# Side-chain replacements in a nanobody against an archaeal exosome protein

The target is an exosome protein from Methanosarcinales, possibly a single domain of it.

Target sequence: MFHYIHLRTSAQATEDPEKVRSALKLLLPPPGRLAKKDSITVHETITTGYHANPIIVMEAELKQNKDCQYLVDRIREHLGPAGISQLAAELENRVDDDCNLYIRFNKQEAYLGKLMTTTKSDSILIRIKIKAYPARPKNTIQIARSLLGVGE

Starting nanobody sequence: DVQLVESGGGLVQPGGSLRLSCAASGRIFRNFDMGWFRQAPGKEREFVVAIGLDGKTNDAVSLEGRFTISRDNAKNTVYLQINSLRPEDTAVYYCASGFFAGDDDHFVPEFMDYWGQGTLVTVSS

Predicted starting complex, target first:
């Protein structure tokens, strides 16, 4: 059901980068659960922000189906049936024309071990590239409902 | 792919006002932060104003609140209202969008994923 999943977040100069890394890692398979050895690499780059402060951008890409499924299972586990129902009701606004599903999680809650969706830009952004055939938003939404376990 | 199309540029006199529009295609509008940048001749592209998914706006402090962004979700359009125009506001104005803009510190070109082609604003001295 997945081509890949991309995760992106940042640590601003006023944030503890280790807490932001911990928040990102909540969504990732631990080393003993990877589909393949080193199947996931977390890339960190430093960019200069508008106020001339360094920003650490943290990105990961999950290309193996087992790793993608682990992430989706974590989302379903943390949100529960009610949270999944709310997410499913928003799929028209979360799916683009290129078969991507977007979900944003609160950074502060994630480093505390909780996945909570947010509408704020300061987030952990999840982009799920869905295998839809034909590649249309209607089909992508149908597959997204299935992978989220809507109605289970 | 996503397209951003700016309009409304032109020649204005100092002290005048102008409203720019940016029409977004596809589903980009619902998933991304939107903003305006400008580039004066011989200068680097600089942040002007942005609006987030939650409707929160951020503007460049040096522009003294003369630049206001708004969005119309029904039309997938953002607007830039420019008031009290000065000759130094002469620039090409670009609409931009980003998957991840966080707070105002993220409004730099490196975090923008899509760009319009730009619209020229000329303020005669």
């Amino acid at each position: 059901m997945f081509h890949y999943i991309h995760l992106r977040t940042s640590a601003q100069a006023t944030e503890d980068p280790e807490k932001v890394r911990s928040a990102l890692k909540l969504l990732l398979p631990p080393p003993g659960r990877l589909a393949k050895k080193d199947s996931i690499t977390v890339h960190e780059t430093i960019t200069t922000g508008y106020h001339a402060n360094p920003i650490i951008v943290m990105e990961a890409e999950l290309k193996q189906n087992k790793d993608c499924q682990y992430l989706v299972d974590r989302i379903r586990e943390h949100l529960g049936p009610a949270g999944i129902s709310q997410l499913a009701a928003e799929l028209e606004n979360r799916v683009d024309d290129d078969c991507n599903l977007y979900i944003r999680f609160n950074k502060q809650e994630a480093y505390l071990g909780k996945l909570m969706t947010t509408t704020k830009s300061d987030s952990i952004l999840i982009r799920i590239k869905i295998k839809a055939y034909p590649a249309r938003p209607k089909n992508t939404i149908q597959i997204a409902r299935s992978l989220l376990g809507v109605g289970e | 792919d996503v397209q951003l199309v700016e309009s409304g540029g032109g020649l204005v006199q100092p002290g005048g006002s102008l409203r720019l529009s940016c029409a977004a295609s596809g589903r980009i509008f619902r998933n991304f932060d939107m903003g305006w940048f400008r580039q004066a001749p011989g200068k680097e592209r600089e942040f002007v104003v942005a609006i987030g998914l939650d409707g929160k706006t951020n503007d460049a402090v040096s522009l003294e609140g003369r630049f206001t962004i708004s969005r119309d979700n029904a039309k997938n359009t953002v607007y830039l209202q420019i008031n009290s125009l000065r000759p130094e506001d002469t620039a090409v104005y670009y609409c931009a969008s980003g998957f991840f803009a966080g707070d105002d510190d993220h409004f730099v070109p490196e975090f923008m994923d899509y760009w319009g082609q730009g619209t020229l604003v000329t303020v005669s001295s």

The site spans several strands, their neighbouring loops and a small stretch of helix. Every structure and outcome here is a computed prediction, and none comes from an experiment.

Each variant is compared with its parent, the best design up to that point. Target residues are always marked as such; all others belong to the nanobody, whose binding loops are CDR1, CDR2 and CDR3.

## F32T+F107L

Q: What does F32T+F107L do?

A: The pair is predicted to be beneficial and becomes the parent. In CDR1, F32 rests against target Y102, whereas T32 has no lasting contact. CDR3 position 107 only grazes target Y50 either way. I28 now meets target R94, and D33 trades a hydrogen bond to target S121 for a salt bridge with target R104. Removing a ring may let CDR1 settle differently, but neither replacement is tested alone.

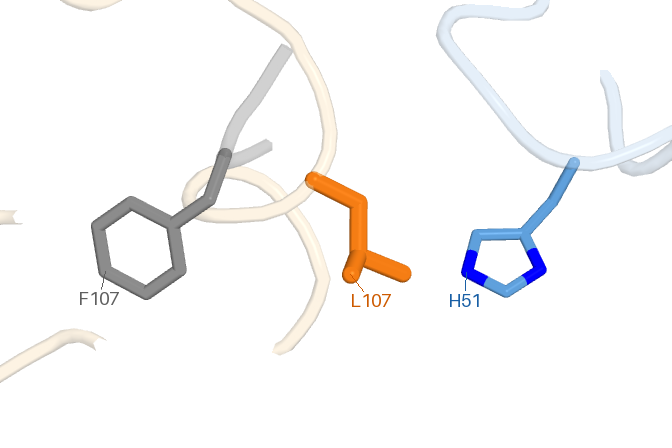
F107L beside target H51, with the old side chain gray, the new one orange and the target blue. Here and below, any dashes link polar atoms that lie close in one sampled model; the text counts only contacts that most of the models share.

## L53S+D54R

Q: How does L53S+D54R in CDR2 fare?

A: It is predicted to be strongly deleterious and is dropped. In the parent, L53 lies against target T119, and D54 brushes target T119 and K120. The variant cannot be placed reliably, so its contacts are unknown. Lost hydrophobic packing and a positive charge near target K120 are both plausible causes.

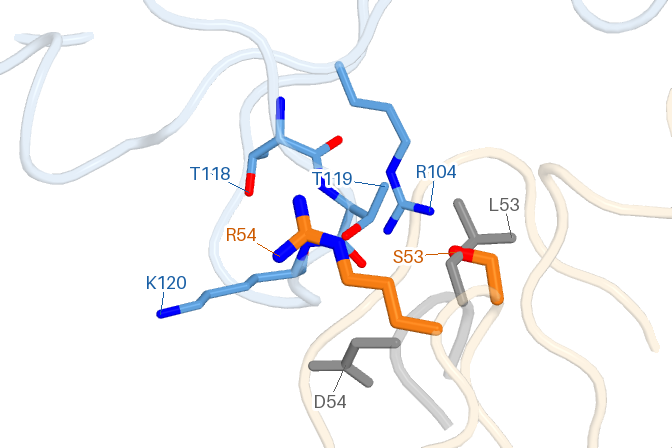
L53S+D54R laid onto the parent's pose, near target R104, T118, T119 and K120.

## G102T

Q: What follows from G102T in CDR3?

A: This replacement is predicted to destabilize the complex, so the parent stays. G102 forms a backbone-to-backbone hydrogen bond with target S121; T102 loses it and only skims target Q12 and D122. The branched side chain may fit poorly where the main chains meet.

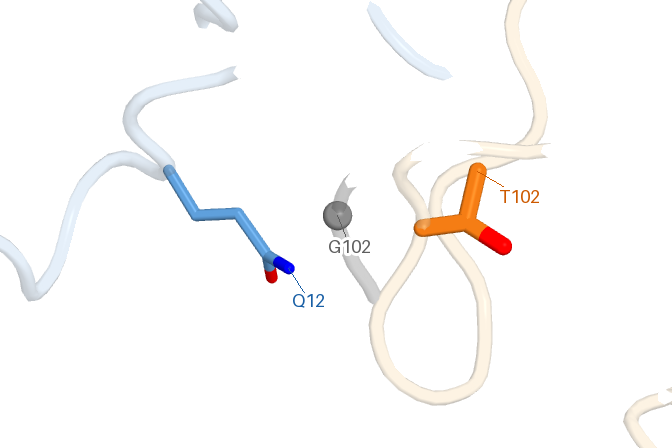
G102T near target Q12, with the parent laid onto the variant's pose.

## F100Y

Q: What happens when F100Y adds a hydroxyl to CDR3?

A: The change is predicted to be harmful and is not kept. F100 packs against target S121 while its backbone hydrogen-bonds to target R104 and S123. Y100 bonds to target Q12 instead, and neighbouring A101 loses its backbone bonds to target K107 and S121. The new bond seems to come at the expense of the loop's seating.

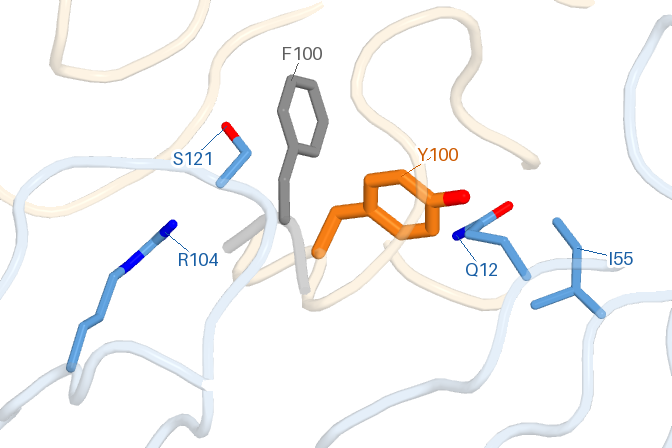
F100Y among target Q12, I55, R104 and S121.

## R27G+D54N+D104G+L107V

Q: What does R27G+D54N+D104G+L107V do across the three loops?

A: The combination is predicted to be neutral, and the parent is retained. In CDR1, G27 gives up the arginine's salt bridge to target E92 and its packing against target V95 and P137. In CDR3, G104 lacks the backbone bond that D104 makes to target Q12. Positions 54 and 107 stay marginal. The pose shifts, and a new backbone bond between G26 and target D97 may help offset the losses.

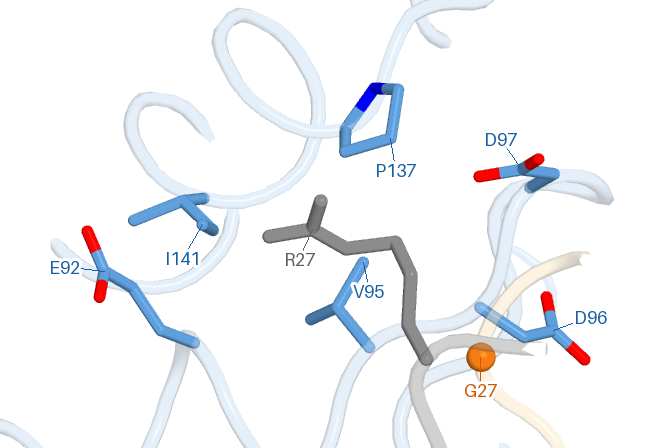
R27G near target E92, V95, D96, D97 and P137.

## R27Y+A101T

Q: How does R27Y+A101T compare with the parent?

A: It is predicted to be deleterious and is set aside. Y27 lies against target D96 and Y102 but cannot form the salt bridge to target E92. In CDR3, T101 gains hydrogen bonds to target S10 and Q12 while losing alanine's backbone pairing with target S121. Either loss could be responsible.

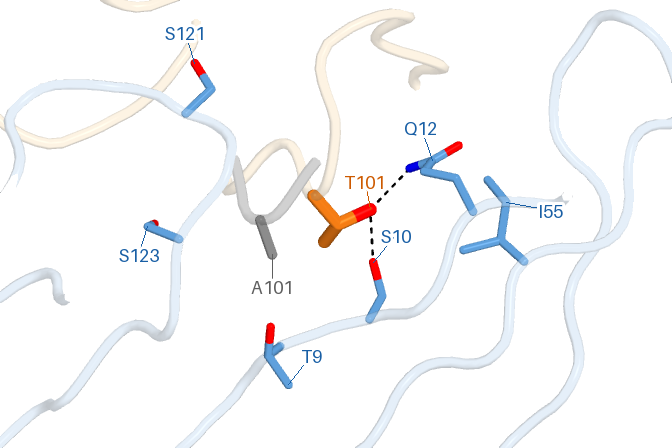
A101T among target T9, S10, Q12 and S121.

## G102S

Q: What is the effect of G102S?

A: Serine is predicted to stabilize the complex, and this variant becomes the parent. S102 keeps glycine's backbone bond to target S121, adds hydrogen bonds to target S10, E15 and K107, and rests against target Q12. Lacking threonine's extra methyl, it can probably bring a hydroxyl into this polar patch without displacing the main chain.

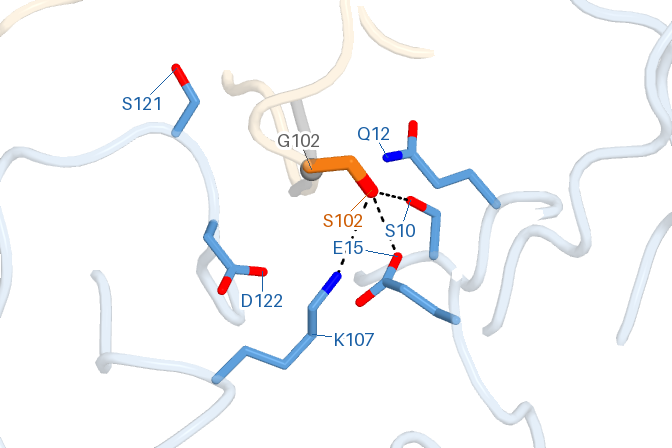
G102S with target S10, Q12, E15, K107 and S121.

## L53E+F100L

Q: What comes of L53E+F100L?

A: The pair is predicted to be harmful, leaving the parent in place. E53 keeps leucine's contact with target T119 and adds a salt bridge to target R104. L100 still touches target S121 but loses the backbone bonds to target R104 and S123, and S102 loses its bond to target S10. These CDR3 losses may outweigh the new charge pair, though the replacements cannot be judged separately.

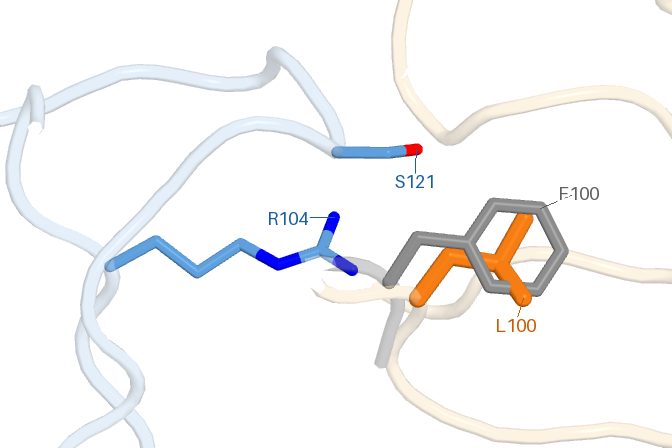
F100L beside target R104 and S121.

## I28L+F99L

Q: How does the hydrophobic exchange I28L+F99L turn out?

A: It is predicted to destabilize the complex severely and is discarded. In CDR1, I28 nestles against target R94, V95, D96 and Y102, while L28 holds no steady contact. In CDR3, F99 covers target Y102, R104 and L125, but L99 reaches only target Y102. Shape appears to matter as well as hydrophobicity at one or both positions.

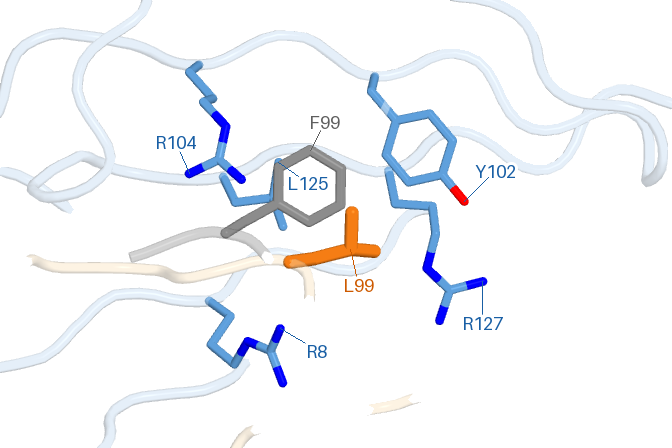
F99L among target R8, Y102, R104, L125 and R127.

## F100Y+E110T

Q: What does F100Y+E110T do in CDR3?

A: This variant is predicted to be deleterious and is not carried forward. Y100 turns to target R8 and makes a backbone bond to target S121, in place of those to target R104 and S123. The shorter T110 loses glutamate's hydrogen bond to target T47. Tyrosine's earlier result suggests it contributes, while the share of E110T is unknown.

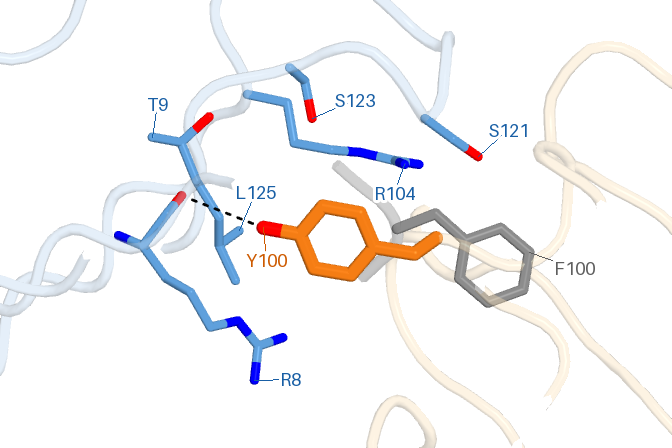
F100Y with target R8, T9, R104, S121 and S123.

## F100P+D104H

Q: What is the outcome of F100P+D104H?

A: The pair is predicted to be harmless but no improvement, so the parent stands. D104 only brushes target Q12 and T14, and H104 makes no lasting contact. P100 loses the packing against target S121 and the backbone bond to target R104, yet keeps the one to target S123. Tyrosine and leucine both lose that bond, suggesting that backbone placement matters more here than the ring.

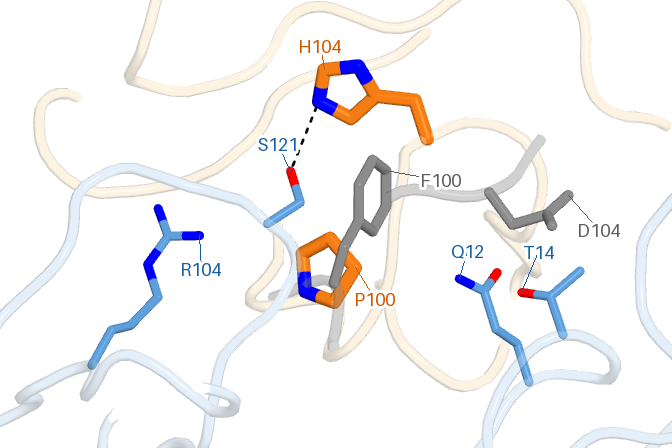
F100P+D104H near target Q12, T14, R104 and S121.

## N31I

Q: How does N31I in CDR1 fare?

A: It is predicted to be helpful and joins the parent. N31 hydrogen-bonds to the backbone of target N93, whereas I31 packs against target R94. R27 also gains a bond to the backbone of target E92, although S102 loses its bond to target S10. Isoleucine may suit the nonpolar surface that even a charged loop offers, such as an arginine's carbon chain.

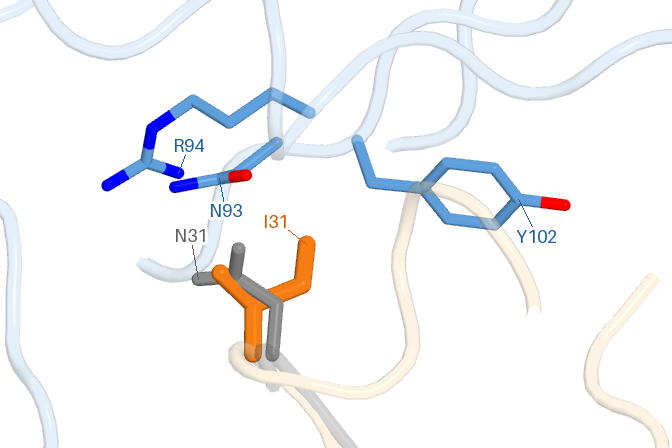
N31I beside target N93, R94 and Y102.

## R30N+S102G+H106G+V108L

Q: What results from R30N+S102G+H106G+V108L?

A: Together they are predicted to be beneficial, giving a new parent. In CDR1, N30 meets target N93, where R30 has no steady partner. In CDR3, position 108 moves from target I55 to target G49 and Y50, while position 106 stays peripheral. The restored G102 gives up contact with target Q12 but keeps the backbone bond to target S121. D104 gains a hydrogen bond to target H51, and D105 reaches target G49. Added flexibility may let CDR3 settle along this edge, but no single replacement can take the credit.

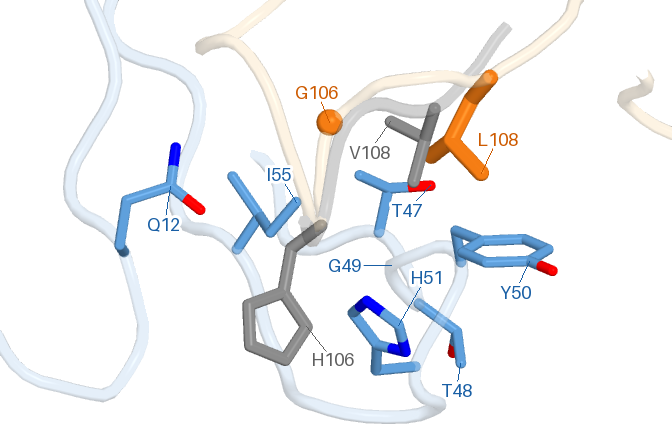
H106G+V108L near target Q12, G49, Y50, H51 and I55.

## N30G+D103I

Q: How does N30G+D103I affect the design?

A: It is predicted to destabilize the complex, and the parent is kept. G30 loses asparagine's contact with target N93, and I31 slips off target V95 and D96. CDR3 position 103 hardly reaches target S121 with either side chain. A loosened CDR1 is a possible cause, though a cost from D103I cannot be excluded.

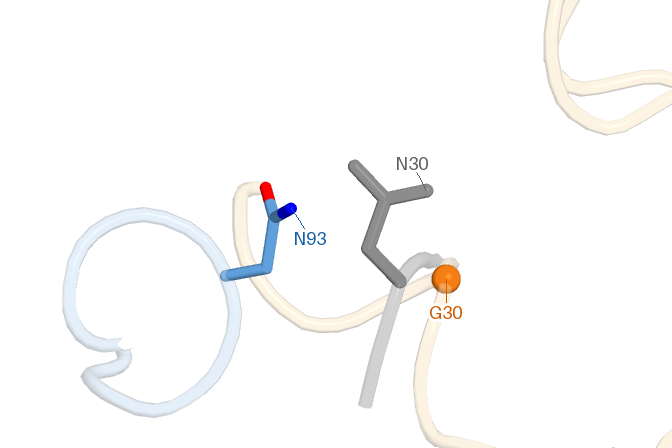
N30G beside target N93.

## R27F+D33E

Q: What does R27F+D33E do in CDR1?

A: The pair is predicted to be very harmful and is rejected. R27 bonds to target E92 and D97 and lies against target D96 and P137; F27 retains only the contact with target D96. E33 keeps the hydrogen bond to target S121 but loses aspartate's salt bridge to target R104, perhaps because it is too long. Losing these charge pairs together plausibly explains the large effect.

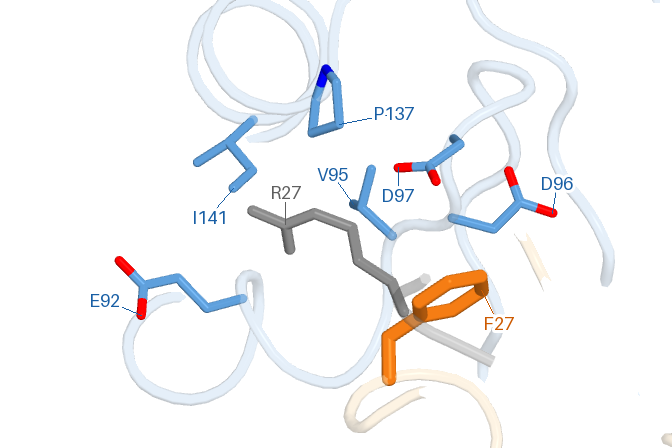
R27F near target E92, V95, D96, D97 and P137.

## The resulting design

The best design is the parent formed by R30N+S102G+H106G+V108L. It differs from the start by R30N+N31I+F32T+H106G+F107L+V108L, a set predicted to be strongly beneficial, and its interface is modelled with confidence.

Final sequence: DVQLVESGGGLVQPGGSLRLSCAASGRIFNITDMGWFRQAPGKEREFVVAIGLDGKTNDAVSLEGRFTISRDNAKNTVYLQINSLRPEDTAVYYCASGFFAGDDDGLLPEFMDYWGQGTLVTVSS

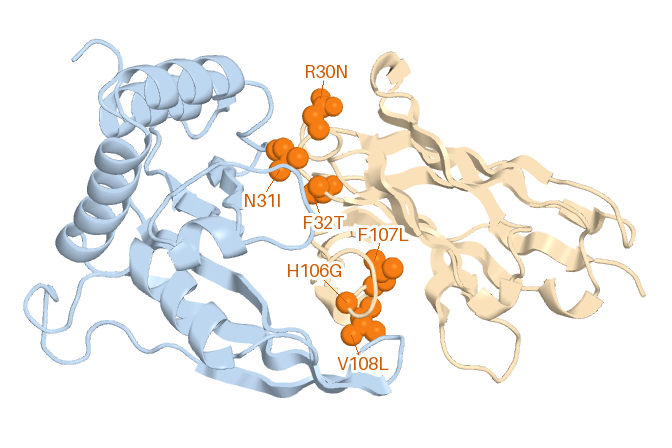
The whole final complex, with the target pale blue, the nanobody pale orange and side chains that differ from the start as orange spheres.

## What this target wants from a binder

In CDR1, the predictions favor arginine at 27 facing the acidic target loop from E92 to D97, with asparagine at 30 and isoleucine at 31 packed along it. Around target Y102, R104 and L125, they favor the short acid D33 and the aromatic F99, with hydrophobic L53 and the backbone of D54 against target T119.

In CDR3, they favor glycine or serine at 102, which preserves backbone pairing with target S121. D104 and D105 supply hydrogen bonds around target H51, L108 covers target G49 and Y50, E110 reaches target T47, and F111 lies against target R8 and V57.

The predictions disfavor threonine at 102 and tyrosine at 100. On evidence from combinations only, they also disfavor aromatic residues at 27, and above all L53S+D54R, I28L+F99L and R27F+D33E. Even a chemically conservative replacement needs to preserve the fit of the loop around it.